Interviewer: The binder covers a surface of loops, strands and a short stretch of helix on an MmcQ/YjbR family DNA-binding protein from Actinomycetota.

The target sequence is MRADLPEPPEQVLQRFGPLGVSVCDGPFGIFRWHWKNIFVIELTERSVRGIRDTRFFPFARRGSGRSFVIPYDAIVSVKLASHPSPFSAMKVLSVAYRDGADLREKSIATWVSRAESAYALIRGHVPQDA

The starting 86-residue minibinder is MFKDLKELEKEANKVLKYLKKNAKTKAKKKKAFSIEFTIKYFIFMWKLVVKNHPKGSPTRREYLQTISNDFFEVIGNELKKFNKLQ

What does that surface offer?

Designer: Nonpolar side chains such as L19, F56, F87 and W111, interspersed with the positive charges of R55 and R114. The binder meets them with its second and third helices and the connecting loop. All structures and binding outcomes here are predictions from modeled complexes, not measurements.

Interviewer: The starting sequence is our first working design. Would a variant with E78D and K81H bind better or worse?

Designer: Worse, by prediction. In the third helix, E78 rests against the target's A89, which the shorter aspartate hardly reaches. K81 only grazes the target's V112, and histidine finds no lasting partner. Lost reach may explain it.

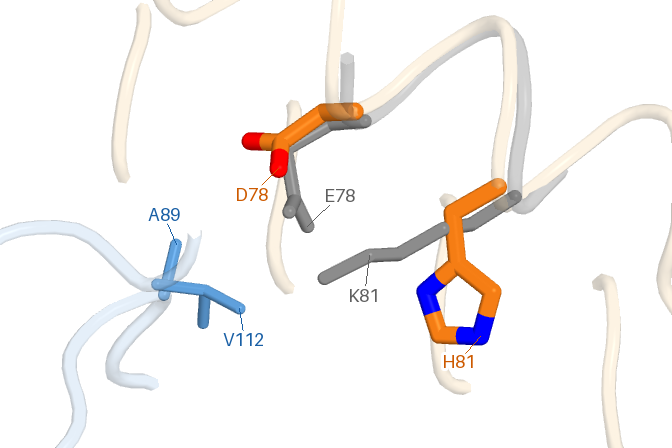
E78D and K81H near target A89 and V112, with old side chains gray, new ones orange and target residues blue. These views use one predicted model apiece and draw its polar contacts as dashes; the text follows the consensus of the predictions, so the two can differ.

Interviewer: Would F33L with Y41R disrupt binding?

Designer: Yes, severely in the model, which finds no reliable placement. In the second helix, F33 lies against target F87, while Y41 hydrogen-bonds to target N37 and leans on W111. Removing both rings probably costs important packing.

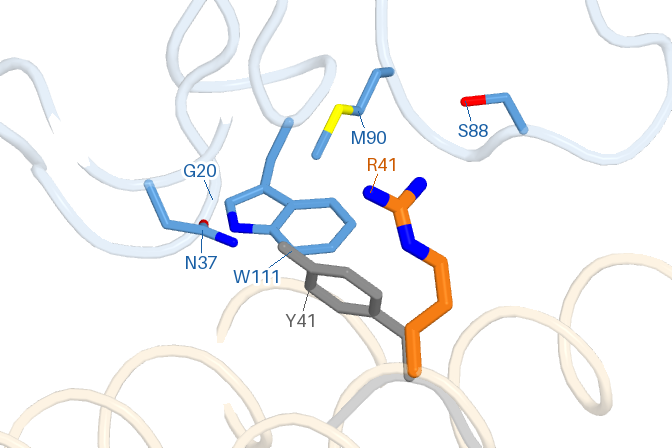
Y41R with target G20, N37, S88, M90 and W111.

Interviewer: Does a variant with E73Y and V74P bind less well?

Designer: Yes, far less well as computed, with no dependable complex. Tyrosine cannot keep E73's salt bridge to target R114. Proline replaces a valine touching target W111 and, lacking a backbone NH, may distort the third helix.

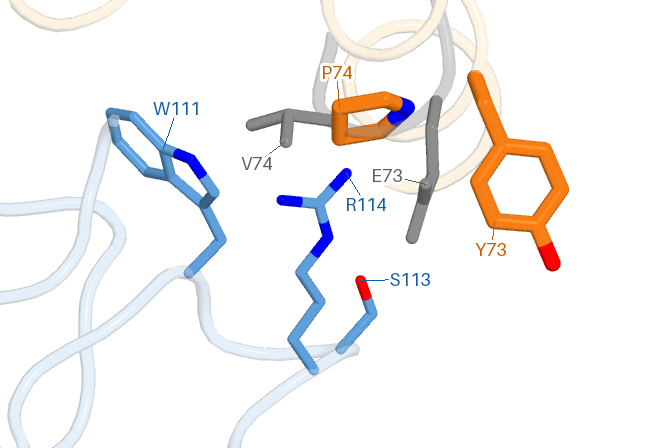
E73Y and V74P overlaid on the earlier pose, near target W111, S113 and R114.

Interviewer: Do L48Q and H53P improve binding?

Designer: No, predicted binding falls sharply, and the placement is uncertain. L48 normally touches target F57, and the loop residue H53 hydrogen-bonds to the target backbone at R55 and F56. Proline's side chain cannot make those bonds.

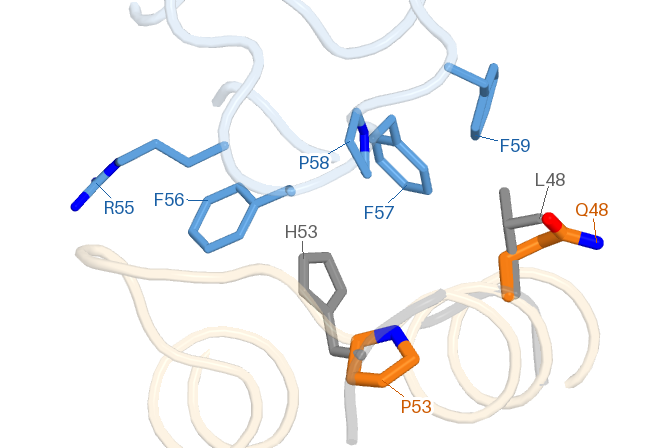
L48Q and H53P overlaid on the earlier pose, beside target R55 through F59.

Interviewer: Would F33V, Y41F and D70R together bind better or worse?

Designer: Much worse, the model says, without settling on an arrangement. Valine shrinks the side chain facing target F87, and phenylalanine lacks the hydroxyl that bonds to target N37. Arginine reverses the charge paired with target R114. Any of these could contribute.

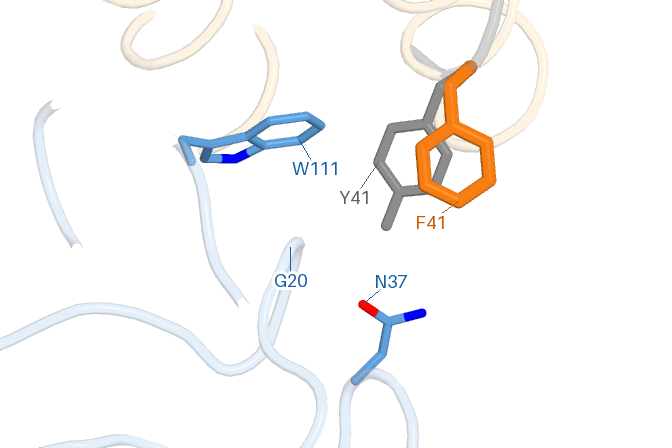
Y41F overlaid on the earlier pose, near target G20, N37 and W111.

Interviewer: Would T25S, F33K and H53Y disrupt binding?

Designer: Yes, it is predicted to weaken. Loop position 25 stays off the target, K33 still touches target F87, and Y53 keeps the backbone hydrogen bonds but trades packing on target P58 for R55. The binder's M45 leaves target L19. No single cause stands out.

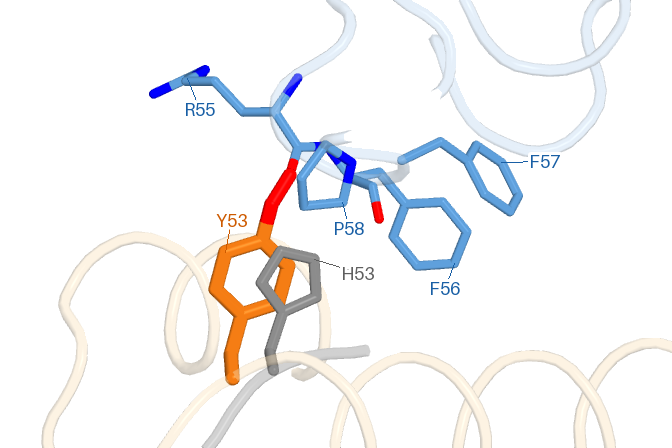
H53Y beside target R55, F56, F57 and P58.

Interviewer: Does combining F33I, F42L and H53Y make it bind less well?

Designer: Yes, the predicted drop is large, leaving no trustworthy structure. The rings facing target F87 and W111 both become smaller aliphatic groups, which may cover them poorly. H53Y allowed a defined complex in the previous variant, so it is unlikely to be the whole explanation.

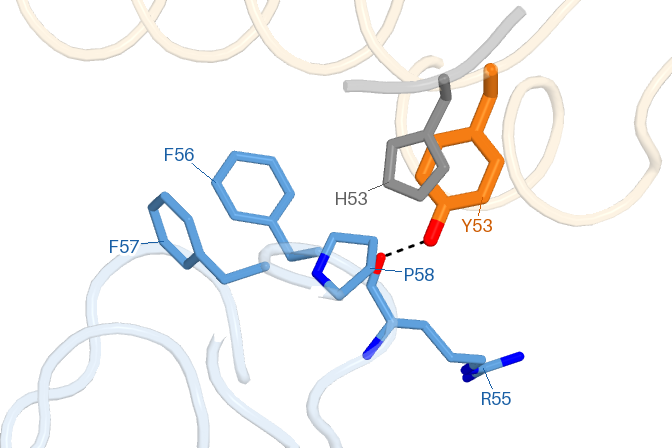
H53Y with target residues R55 through P58.

Interviewer: Is binding improved by E62D and E78L?

Designer: No, it is computed to be on a par. Shortening E62, in the third helix, loses its salt bridge to target R55, apparently at little net cost. Leucine at 78 keeps the contact with target A89, suggesting that this contact needs no charge.

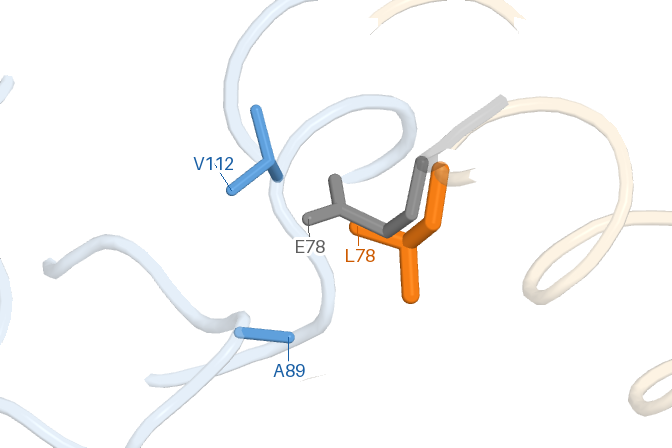
E78L near target A89 and V112.

Interviewer: Would F37W with F42L be better or worse?

Designer: The prediction is worse. F37 skims target F87, whereas the bulkier tryptophan makes no persistent contact. Leucine at 42 leaves target W111 and only brushes L19. That lost aromatic packing is a plausible cause.

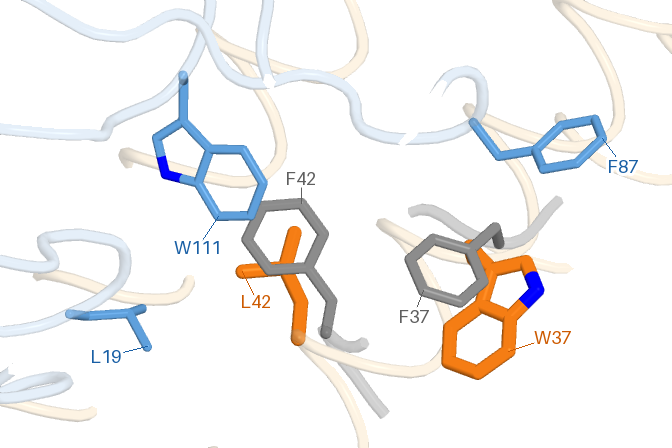
F37W and F42L with target L19, F87 and W111.

Interviewer: Would D4S and K31L disrupt binding?

Designer: No, they greatly enhance predicted binding, and this becomes the working design. Neither original residue holds the target, and S4 doesn't either, while L31, in the second helix, just reaches target S88. Nearby, the binder's F33 and S34 leave target F87, and S34 now hydrogen-bonds to the backbone of P86 and S88 and to the S88 side chain. The gain may come indirectly from that rearrangement.

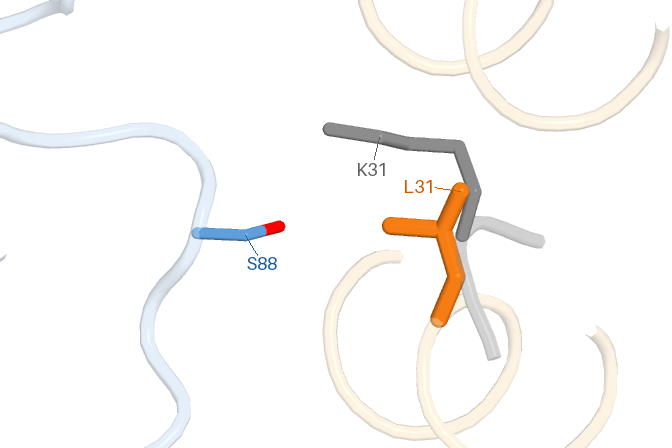
K31L beside target S88.

Interviewer: With those carried forward, does adding L31F and E73R make it bind less well?

Designer: Yes, less well in the model. F31 sits more fully against target S88, and R73 keeps a hydrogen bond to target S113. But the salt bridge with target R114 becomes a close approach of like charges, probably an unfavorable one.

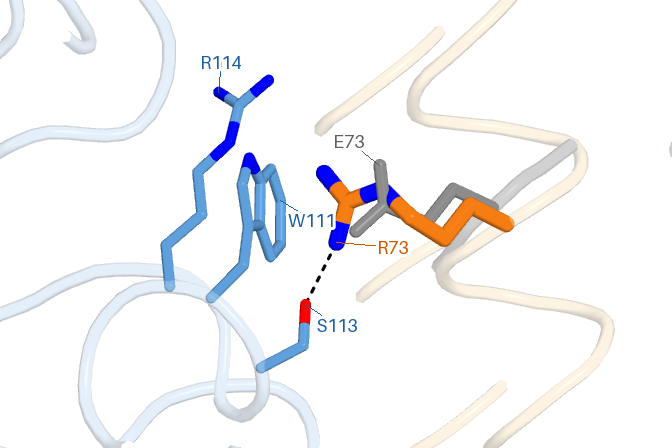
E73R near target W111, S113 and R114.

Interviewer: Do L48Q and N52Y improve binding?

Designer: Yes, predicted binding improves, and both join the working design. Toward the end of the second helix, Q48 preserves leucine's contacts with target F56 and F57. Y52 extends asparagine's contact with target P58 to F59, as a broad ring can. This also makes proline the likelier problem in the earlier L48Q and H53P pair.

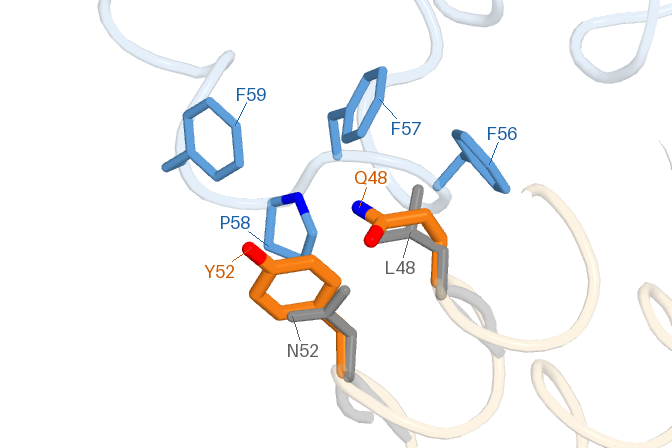
L48Q and N52Y beside target F56, F57, P58 and F59.

Interviewer: Would T38S with E78D bind better or worse?

Designer: Far worse, as modeled. T38 nestles among target F87, A89 and W111, and serine, a methyl group smaller, scarcely meets the last two. D78 loses glutamate's contacts with target S88 and A89. The binder's S34 also loses its bonds to the target backbone, so shortening these residues seems to unsettle the whole patch.

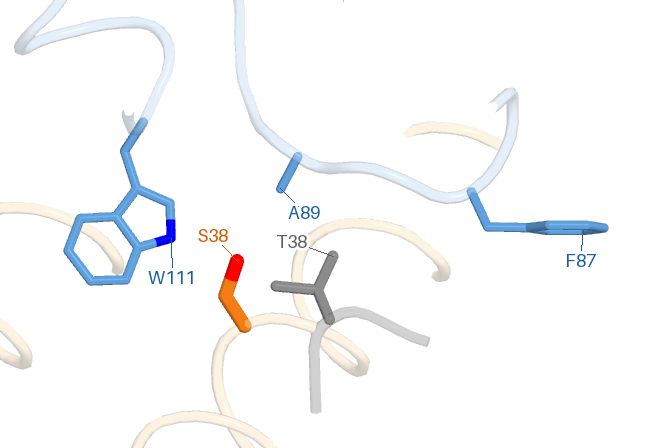
T38S among target F87, A89 and W111.

Interviewer: Would S34D, V74K and N77A disrupt binding?

Designer: Yes, heavily by prediction, and no convincing complex emerges. Aspartate cannot donate hydrogen bonds as S34 does around target P86 and S88, and lysine puts a charge where valine meets target W111. N77 had only slight contact with target S113, so it seems a lesser suspect.

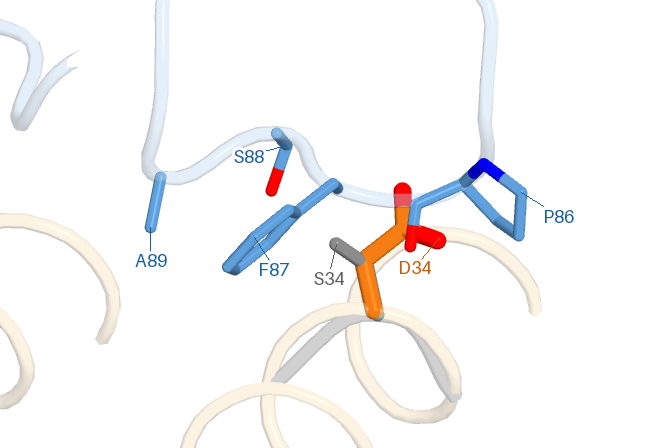
S34D overlaid on the earlier pose, beside target P86 through A89.

Interviewer: Does a variant with Y52I and E78F bind less well?

Designer: Yes, the expected loss is large. I52 touches target F57 and P58 but no longer F59. F78 keeps target A89 but cannot hydrogen-bond to S88, and the binder's S34 again loses its backbone partners. Either end of the interface could be responsible.

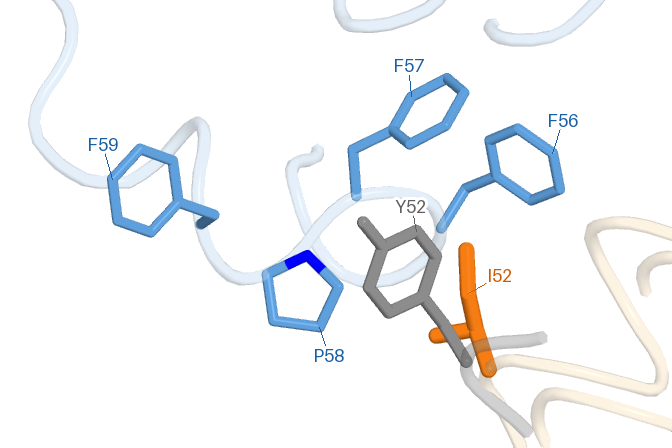
Y52I near target F56, F57, P58 and F59.

Interviewer: Is binding improved with M45D, H53Q and Y63F?

Designer: Yes, the model favors this variant, and all three enter the working design. D45, in the second helix, keeps methionine's contact with target F56 and adds a salt bridge to K36 and a hydrogen bond to N37. Q53 retains the bond to the target's R55 backbone. F63 gives up tyrosine's hydrogen bond to R55 but still fits against P18, L19, R55 and F56. The new charge pair is an appealing explanation, though it isn't tested alone.

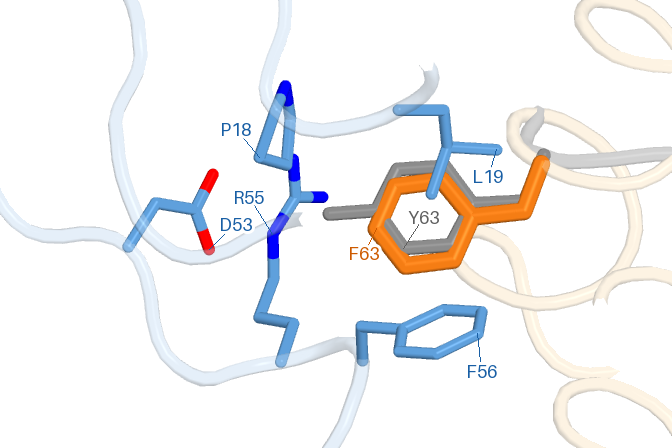
Y63F with target P18, L19, D53, R55 and F56.

Interviewer: Would F37S, F42Y and D45E bind better or worse?

Designer: Far worse in the prediction, with the binder's position unresolved. Serine removes a ring now resting on target F87, tyrosine adds a hydroxyl near target W111, and glutamate lengthens the acid paired with target K36. Their effects cannot be separated.

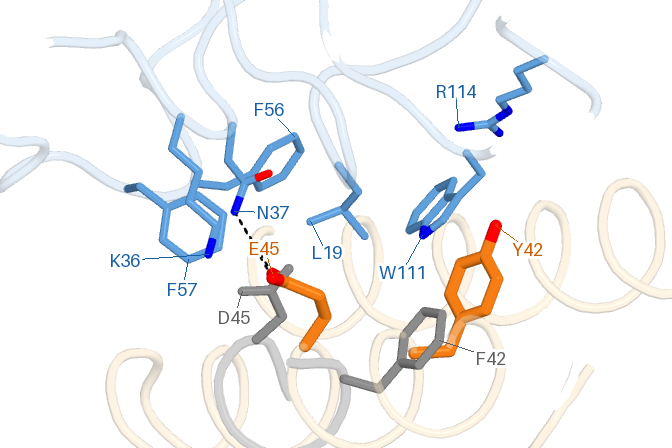
F42Y and D45E among target L19, K36, N37, F56 and W111.

Interviewer: Would D45T and E62Y disrupt binding?

Designer: Yes, computed binding declines. T45 touches target L19 and F56 but lacks aspartate's links to K36 and N37, while Y62 gives up the salt bridge to target R55. Since that bridge was lost earlier at little net cost, I suspect position 45 more.

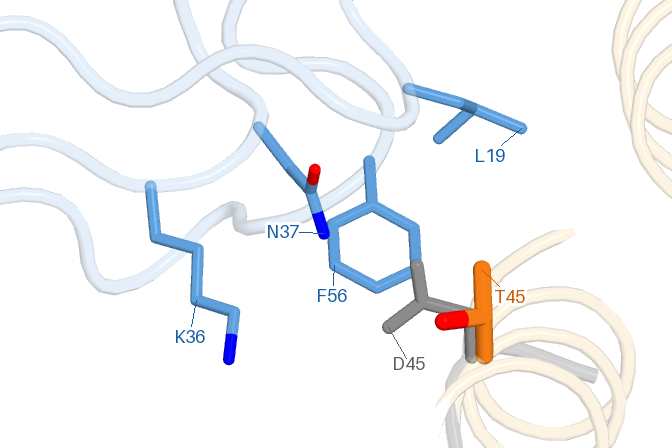
D45T near target L19, K36, N37 and F56.

Interviewer: Does a variant with E62Q and D70Y bind less well?

Designer: Yes, it is expected to be weaker. Neutral Q62 makes only glancing contact with target R55. Y70 lies against target L19 and W111, but loses aspartate's hydrogen bond to W111 and salt bridge to R114. The binder's E73 pairs with R114 instead, which apparently doesn't compensate.

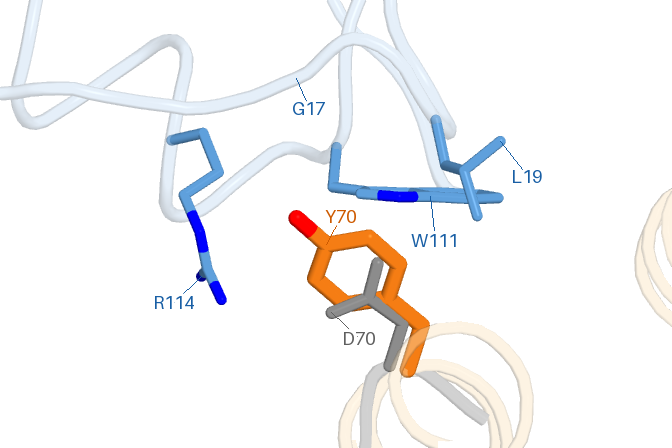
D70Y with target G17, L19, W111 and R114.

Interviewer: Which design comes out best overall?

Designer: The one carrying D4S, K31L, M45D, L48Q, N52Y, H53Q and Y63F. It has a confidently modeled interface and is predicted to bind far better than the start.

Its sequence is MFKSLKELEKEANKVLKYLKKNAKTKAKKKLAFSIEFTIKYFIFDWKQVVKYQPKGSPTRREFLQTISNDFFEVIGNELKKFNKLQ

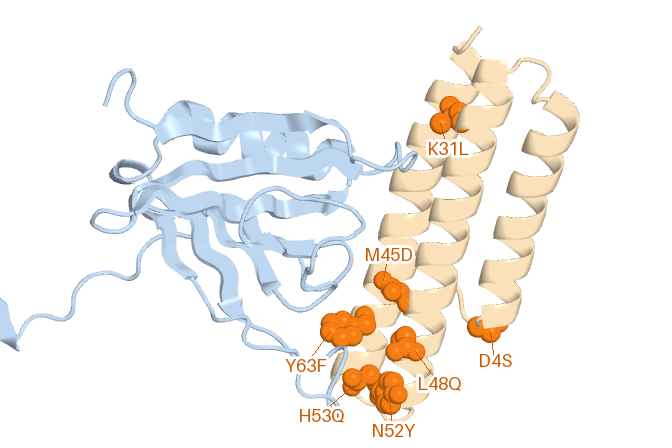
The final complex, with the target pale blue, the binder pale orange and side chains that differ from the start as orange spheres.

Interviewer: What does this target want from a binder?

Designer: The predictions favor close nonpolar packing combined with well-placed acids. The binder's T38, Y41, F42 and V74 gather around target W111, with F37 against F87. An aromatic ring at 52 reaches target P58 and F59, and another at 63 covers L19 and F56. Aspartates at 45 and 70 meet target K36 and R114. Hydrogen bonding favors a small donor at 34 for the target's P86 to S88 loop, a donor at 53 for the R55 backbone, and glutamate's reach at 78 for S88. Leucine at 31 and serine at 4 may help indirectly.

The predictions argue against shrinking the side chains around target W111, putting positive charge beside R114, and placing proline at binder positions 53 or 74. Because every variant combines substitutions, each of these preferences is an inference.